How does an antibody grip a surface that is both greasy and charged? This site on a bacterial polyketide cyclase mixes hydrophobic side chains with arginines and an aspartate, and covering it means displacing water from both kinds of group.

The target sequence: MHQVNRIIDAPAAAVWRVLIDTREWPLWGPSVRAVESPSPLIGPGLRGRIQTPVGLWLPFEITRWEPEHAWAWRIAGLDATGHRVAALDPGRCCVTFDIPRWAPFYRLVCDVALRRIEDRARP

The starting antibody Fv: VH: QVELVQSGAEVKKPGESLKISCKGSGYTFTDGSIGWVRQAPGKGLEWMGEIDPEDSETEYSPSFQGQVTISADKSISTAYLQWSSLKASDTAMYYCARDIGKNGVYYYWGQGTLVTVSS VL: DIALTQPASVSGSPGQSITISCTGTSSDTVIYYIVSWYQQHPGKAPKLMIYEATERPSGVSNRFSGSKSGNTASLTISGLQAEDEADYYCSSVDYIANLVVFGGGTKLTVL

Modelled complex:
Amino acid sequence: MHQVNRIIDAPAAAVWRVLIDTREWPLWGPSVRAVESPSPLIGPGLRGRIQTPVGLWLPFEITRWEPEHAWAWRIAGLDATGHRVAALDPGRCCVTFDIPRWAPFYRLVCDVALRRIEDRARP
Amino acid sequence: QVELVQSGAEVKKPGESLKISCKGSGYTFTDGSIGWVRQAPGKGLEWMGEIDPEDSETEYSPSFQGQVTISADKSISTAYLQWSSLKASDTAMYYCARDIGKNGVYYYWGQGTLVTVSS
Amino acid sequence: DIALTQPASVSGSPGQSITISCTGTSSDTVIYYIVSWYQQHPGKAPKLMIYEATERPSGVSNRFSGSKSGNTASLTISGLQAEDEADYYCSSVDYIANLVVFGGGTKLTVL
């Protein structure tokens, strides 16, 4: 298994906004304690640093960018998660995280993240 | 009904080889992983490793890496735990367990296989 | 490597509530969001009681609840009954090292 998804009771655009805003990452990403980014919103090829839960700072780079649809990144030279949003109707979407092959047990962390993203995307 | 049925108890001498089995039924065997857990007499649970039967991708605890082999034959819905040379310290109950989401959470457990190794 | 520490034993009387702690060595708070709890009666295989720190599988009594705070996950059993007498294990996952970890176990005695 290399992905996990959740149907979220929020518009796709609201969820997309939460996913791309680095200021939101510590609020829904359990593995992200803090972020240093040249821009609050990510875009193609953006590079920054994240702080792991143990305080270690690691560089990241946005490696896939499909506006309002998908992004993926690399952390410390390793391919990390992918993130996708697909609208189901005006008030619901399906959000999918792609799990890196080197961390098969990370799925449980992604399940937690998806529940938090839903909470963040609701008004 | 999901069921994991393990092979019967074993009495062995040090230096002998052993392969014990865990047969899954009531679900598609490749939907999820099989973990192996050791429990020495009167002791706690120790995770040994886990195999994804779809592609045989296997994770081992460092404590057991190189000391056991975890394998699966998906054509007969069976996972295996194998020693090439048993030690007296291998005396324990061995459980297989199903990890539905490949996330280290074991919803279904076999009945256990008692392995006794004595000279 | 992460380690999970539980008290060796706890006891309570029928009808009381008891709490079993599971304290980890890791400062990675994720470790405590993904804690599972297993019940094991003598001679029996473990049974999953809680996953993801607070979730109950279908068929598990709502007398069992999980929580977490800081580096500690907790299992609370309310309305204690004689059949609750068992060993209880917490478990978590080191998702970087790809390891499942068990606590040392807690023997619950119902007096």

All structures and binding changes here were computed, not measured. Numbering is sequential along each chain, and residues without a heavy-chain or light-chain label are the target's.

## Mutant 1

Heavy-chain p.Gly104Ile replaced a glycine that grazed Phe105, and light-chain p.Tyr33Gln a tyrosine that packed against and hydrogen-bonded to Arg116. The complex was predicted to be more stable, and both mutations were kept.

Glutamine retained the hydrogen bond, isoleucine met Phe105, Arg107 and Leu108, and heavy-chain Glu50 and Asp99 gained salt bridges to Arg107. The broader contact may have helped.

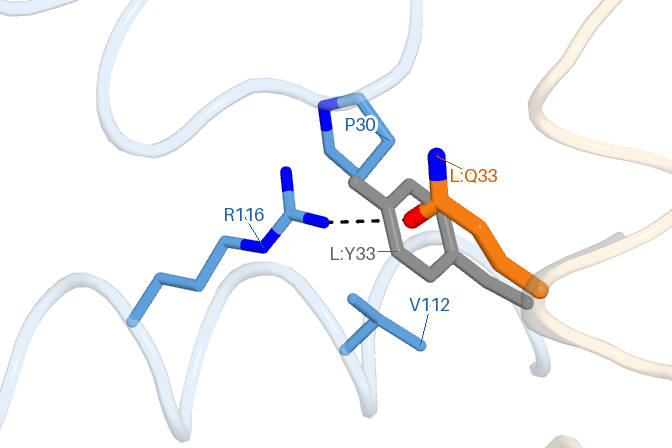
Light-chain p.Tyr33Gln, old side chain gray and new orange, with target Pro30, Val112 and Arg116 in blue. Only one of the repeated predictions is pictured each time, with dashes for its possible hydrogen bonds; some don't hold up in repeat predictions, and the text doesn't count them.

## Mutant 2

Heavy-chain p.Ile104Leu and light-chain p.Gln33Met revisited those positions, while light-chain p.Val30Leu altered a contact with Pro30 and Val109. The modelled complex formed far less readily.

No reliable pose emerged, so contacts could not explain why.

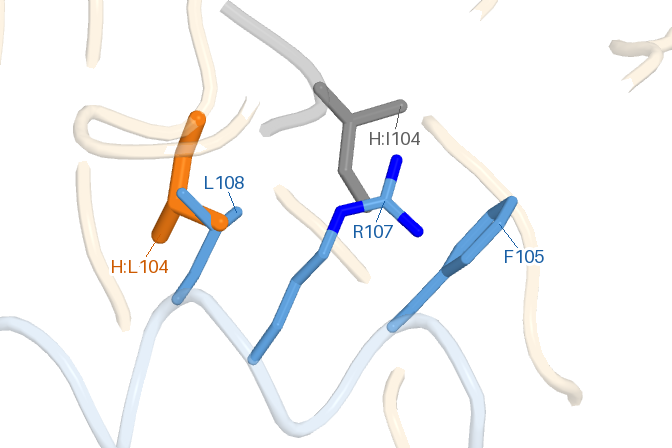
Heavy-chain p.Ile104Leu, overlaid on the earlier pose, with Phe105, Arg107 and Leu108.

## Mutant 3

Heavy-chain p.Gly32Phe, p.Glu57Gln and p.Ile104Gly changed, respectively, a noncontacting residue, a salt bridge to Arg101 and the recently added packing. Light-chain p.Gln33Glu changed Arg116's hydrogen-bond partner. The antibody was predicted to be a tighter partner, and all four were carried forward.

The new glutamate formed a salt bridge with Arg116, as did heavy-chain Lys102 with Asp111. The mutated heavy-chain residues made no steady contact, and the Arg107 bridges disappeared. The new charge pairs plausibly outweighed those losses.

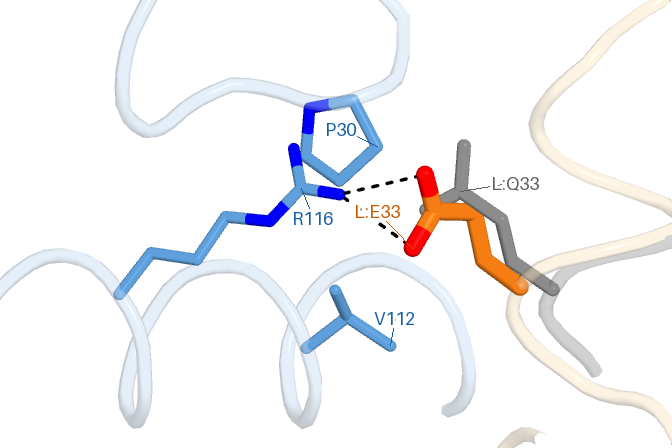
Light-chain p.Gln33Glu with Pro30, Val112 and Arg116.

## Mutant 4

Heavy-chain p.Lys102Arg replaced a lysine touching Leu108 and paired with Asp111, and heavy-chain p.Asn103Gly an asparagine against Phe105, Arg107 and Leu108. Light-chain p.Leu99Tyr altered a residue skimming Phe105. The computed complex was far more stable, making this the best design so far.

Arginine kept the lysine's contacts and also reached Val4 and Arg107, while glycine and tyrosine only brushed the target. Heavy-chain Asp52 and Asp55 gained salt bridges to Arg101. Glycine may have let the loop settle around the arginine, though neither was tested alone.

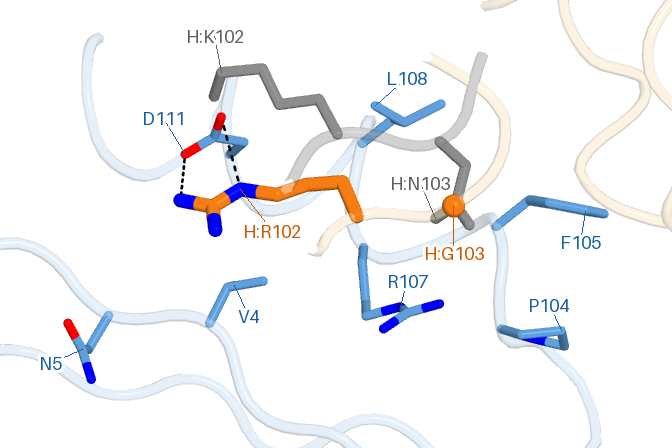
Heavy-chain p.Lys102Arg and p.Asn103Gly with Val4, Phe105, Arg107, Leu108 and Asp111.

## Mutant 5

Heavy-chain p.Gly103Val and light-chain p.Tyr99Met replaced those two lightly touching residues. Upon these mutations, the complex was predicted to form far less readily.

Methionine stayed peripheral. Valine pressed against Phe105, Arg107 and Leu108, but heavy-chain Arg102 lost Val4 and Arg107. The branched side chain probably gained its contacts at its neighbor's expense.

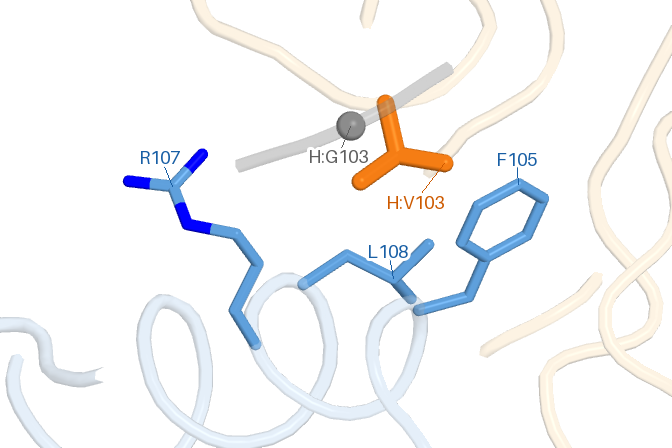
Heavy-chain p.Gly103Val with Phe105, Arg107 and Leu108.

## Mutant 6

Heavy-chain p.Gln57Trp, p.Arg102Phe and p.Gly103Met replaced a glutamine now hydrogen-bonded to Arg101's backbone, Asp111's arginine partner and the adjacent glycine. Light-chain p.Glu52His replaced a glutamate paired with Arg115. The prediction was a far looser partner.

The antibody could not be placed with confidence, so lost charge pairing was only a possible cause.

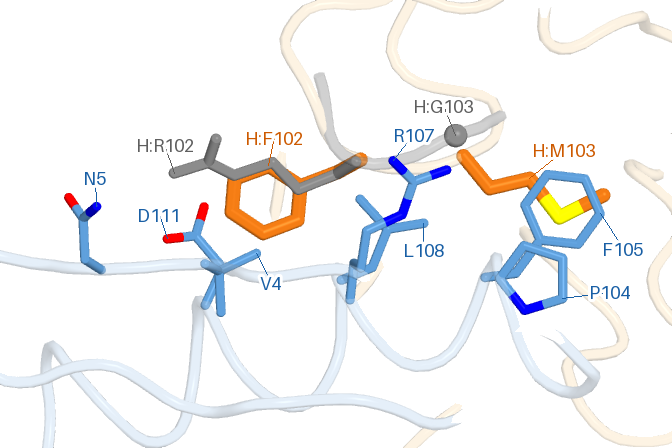
Heavy-chain p.Arg102Phe and p.Gly103Met, overlaid on the earlier pose, with Val4, Arg107 and Asp111.

## Mutant 7

Heavy-chain p.Asp52Asn and p.Asp55Thr neutralized Arg101's partners, heavy-chain p.Gly104Asp replaced a glycine grazing Phe105, and light-chain p.Asp28Leu changed a contact with Pro53. The modelled complex was far less stable.

Leucine touched Pro53 and Val54, and the new aspartate lay against Leu108, but the Arg101 salt bridges vanished. Losing them while placing a charge against a hydrophobic residue likely outweighed any added packing.

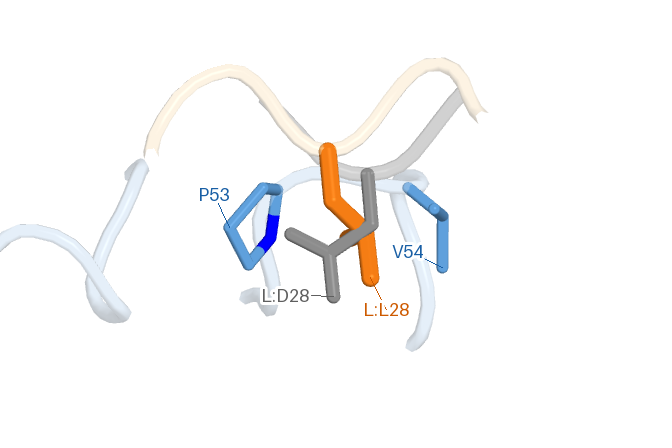
Light-chain p.Asp28Leu with Pro53 and Val54.

## Mutant 8

Light-chain p.Ser27Phe and p.Asp28Phe changed residues beside Pro53. In the same chain, p.Ile34Phe altered packing against Leu108 and Val109, and p.Glu52Gln neutralized a partner of Arg115. The complex was expected to form far less readily.

The first two rings merely skimmed Val54, while the third added Val112. Glutamine offered Arg115 a hydrogen bond in place of a salt bridge, possibly a poor trade.

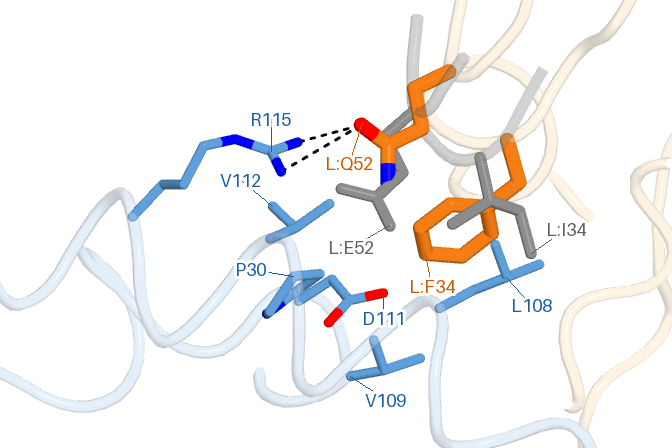
Light-chain p.Glu52Gln and p.Ile34Phe with Leu108, Val109, Val112 and Arg115.

## Mutant 9

Heavy-chain p.Arg102His replaced Asp111's partner, and light-chain p.Tyr95Lys a ring resting on Phe105, Tyr106 and Val109. The target was predicted to find this a far looser partner.

There was no trustworthy pose. Histidine, being short and mostly neutral, may have paired poorly with Asp111, and lysine probably ill suited the hydrophobic patch.

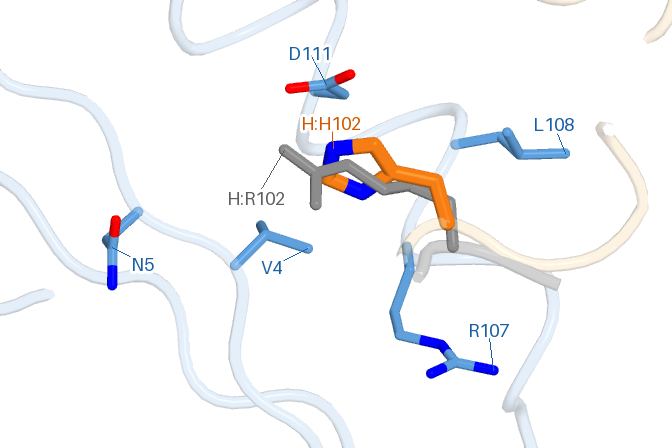
Heavy-chain p.Arg102His, overlaid on the earlier pose, with Val4, Arg107 and Asp111.

## Mutant 10

Light-chain p.Ile34Ser and p.Glu52Tyr replaced the isoleucine on Leu108 and Val109 and the glutamate that paired with Arg115 near Asp111. With both, the computed complex was far less stable.

Serine lost Val109, and tyrosine hydrogen-bonded to Asp111 but could not form the salt bridge. Relieving repulsion from Asp111 apparently did not repay those losses.

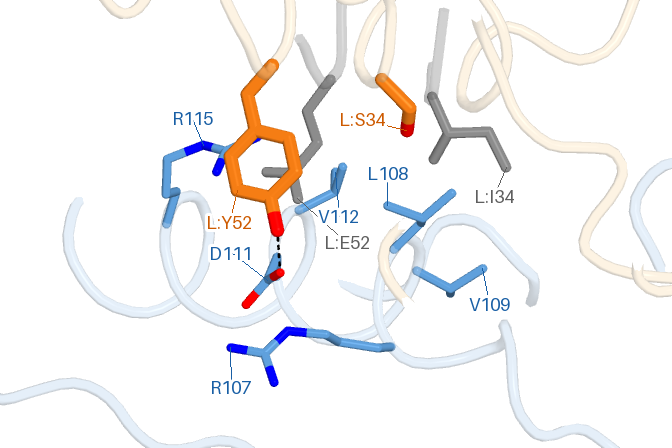
Light-chain p.Glu52Tyr and p.Ile34Ser with Leu108, Val109, Asp111 and Arg115.

## Mutant 11

Heavy-chain p.Val105Ile enlarged a residue touching Leu108, and light-chain p.Pro57Ala changed one without steady contact. In the prediction, the complex formed far less readily.

Contacts at both positions were unchanged and did not explain the drop. Elsewhere, heavy-chain Asp52 lost Arg101 and heavy-chain Arg102 lost Val4, suggesting a shifted fit.

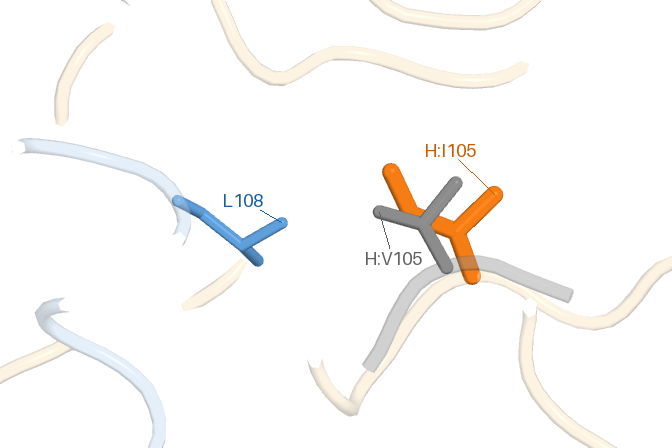
Heavy-chain p.Val105Ile with Leu108.

## Mutant 12

Heavy-chain p.Glu59Ala trimmed a residue against Pro104 and Phe105, and light-chain p.Glu33Asp shortened Arg116's partner. Predicted binding was about the same, and neither was kept.

Alanine still touched Phe105 and aspartate still paired with Arg116, where charge seemed to matter more than length.

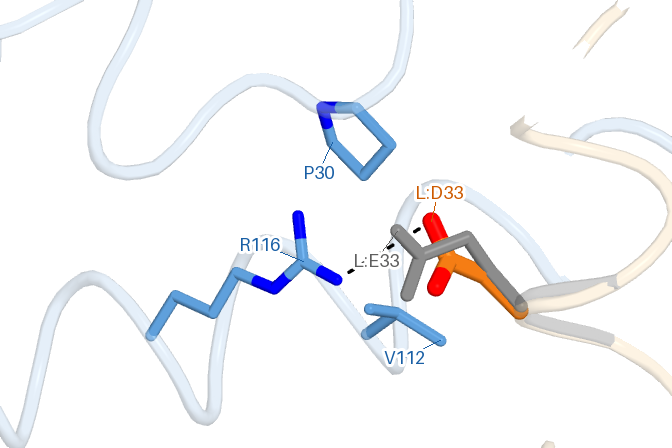
Light-chain p.Glu33Asp with Pro30, Val112 and Arg116.

## Mutant 13

Heavy-chain p.Arg102Tyr replaced Asp111's partner. Light-chain p.Tyr95Lys and p.Asn98Ser changed residues against Phe105, the latter also hydrogen-bonded to Trp102's backbone. The complex was predicted to be far less stable.

No dependable pose resulted. As in mutant 9, the arginine and the light-chain tyrosine went together, so their roles could not be separated.

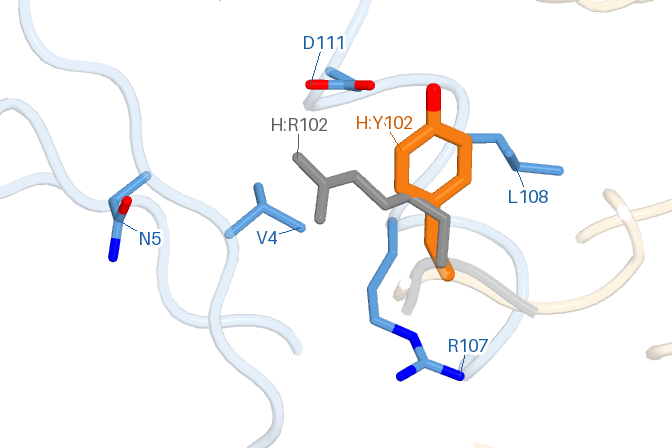
Heavy-chain p.Arg102Tyr, overlaid on the earlier pose, with Val4, Arg107 and Asp111.

## Mutant 14

Light-chain p.Asp94Asn changed a residue without steady contact, and light-chain p.Tyr99Val one that brushed Phe105. The modelled complex formed about as readily, leaving the best design so far in place.

Both new residues stayed peripheral. This tolerance suggested that mutant 4 owed more to its heavy-chain mutations than to its tyrosine.

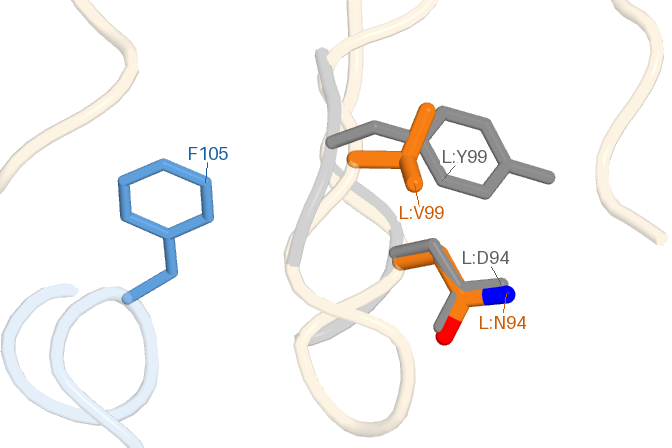
Light-chain p.Tyr99Val and p.Asp94Asn with Phe105.

## Mutant 15

Heavy-chain p.Phe32Tyr changed a noncontacting ring, while heavy-chain p.Arg102Lys and p.Gly103Asn restored the original residues facing Leu108 and its neighbors. The antibody was computed to be a far looser partner.

Tyrosine made no steady contact, and asparagine regained its packing. Lysine paired with Asp111 but missed Val4 and Arg107 and sat near the like-charged Arg115. The Arg101 bridges also went. Positive charge alone was apparently insufficient in this loop.

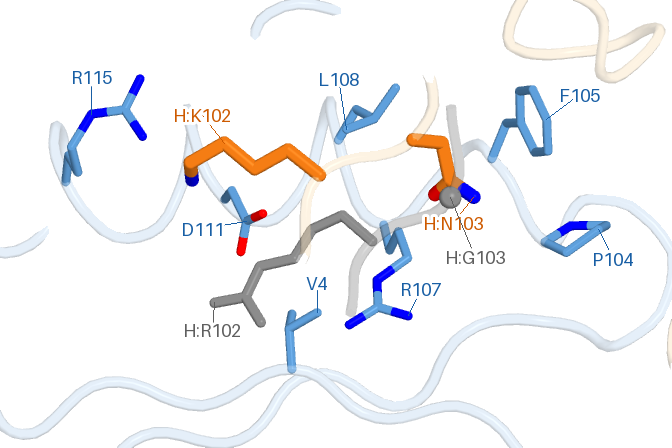
Heavy-chain p.Arg102Lys and p.Gly103Asn with Val4, Arg107, Asp111 and Arg115.

## Mutant 16

Light-chain p.Ile34Tyr and p.Val93Phe enlarged residues against Leu108. Light-chain p.Glu55Trp replaced a salt-bridge partner of Arg115, and light-chain p.Tyr99Leu a residue grazing Phe105. The predicted complex was far less stable.

With no reliable pose, crowding around Leu108 and the lost charge remained guesses.

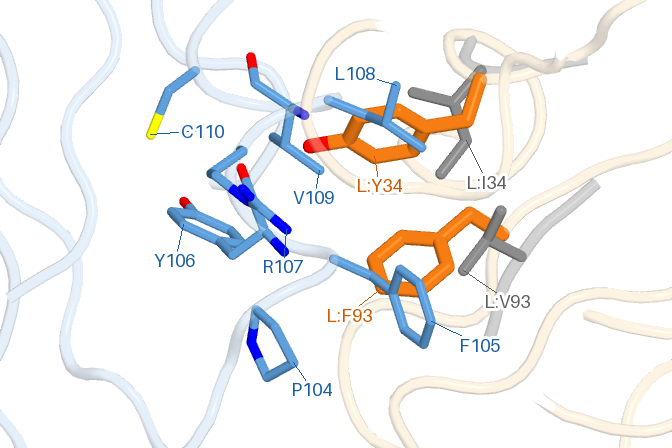
Light-chain p.Ile34Tyr and p.Val93Phe, overlaid on the earlier pose, with Phe105, Leu108 and Val109.

## What the target wants

Mutant 4 was the best overall, predicted to bind far better than the start. It carried heavy-chain p.Gly32Phe, p.Glu57Gln, p.Lys102Arg and p.Asn103Gly, plus light-chain p.Tyr33Glu and p.Leu99Tyr.

Its sequence: VH: QVELVQSGAEVKKPGESLKISCKGSGYTFTDFSIGWVRQAPGKGLEWMGEIDPEDSQTEYSPSFQGQVTISADKSISTAYLQWSSLKASDTAMYYCARDIGRGGVYYYWGQGTLVTVSS VL: DIALTQPASVSGSPGQSITISCTGTSSDTVIYEIVSWYQQHPGKAPKLMIYEATERPSGVSNRFSGSKSGNTASLTISGLQAEDEADYYCSSVDYIANYVVFGGGTKLTVL

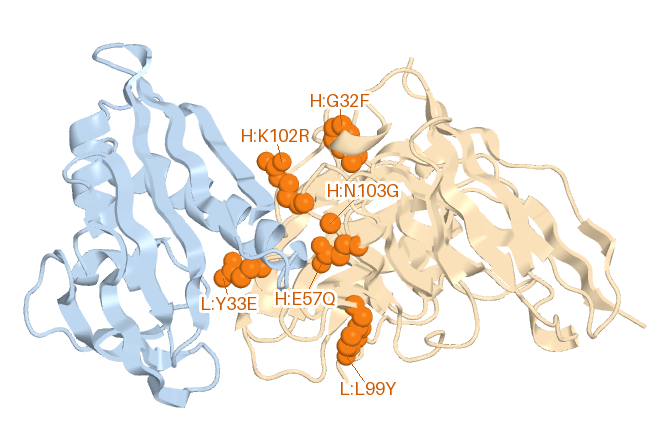
The final complex, target pale blue and antibody pale orange, with side chains that differ from the start as orange spheres.

The predictions favored a snug hydrophobic center, with light-chain Ile34, Val93, Tyr95 and Val100 and heavy-chain Trp47 and Val105 covering the target's Phe105, Leu108 and Val109. Around it they favored acids facing arginines: heavy-chain Asp52 and Asp55 for Arg101, light-chain Glu52 and Glu55 for Arg115, and either acid at light-chain position 33 for Arg116. Opposite Asp111, they preferred heavy-chain Arg102 with glycine following it.

Light-chain positions 94 and 99 and heavy-chain position 59 appeared to allow some freedom. Although mutations always came in groups, the predictions argued against replacing the arginine–glycine pair, neutralizing the partners of Arg101 or Arg115, and putting charge or extra bulk into the hydrophobic center.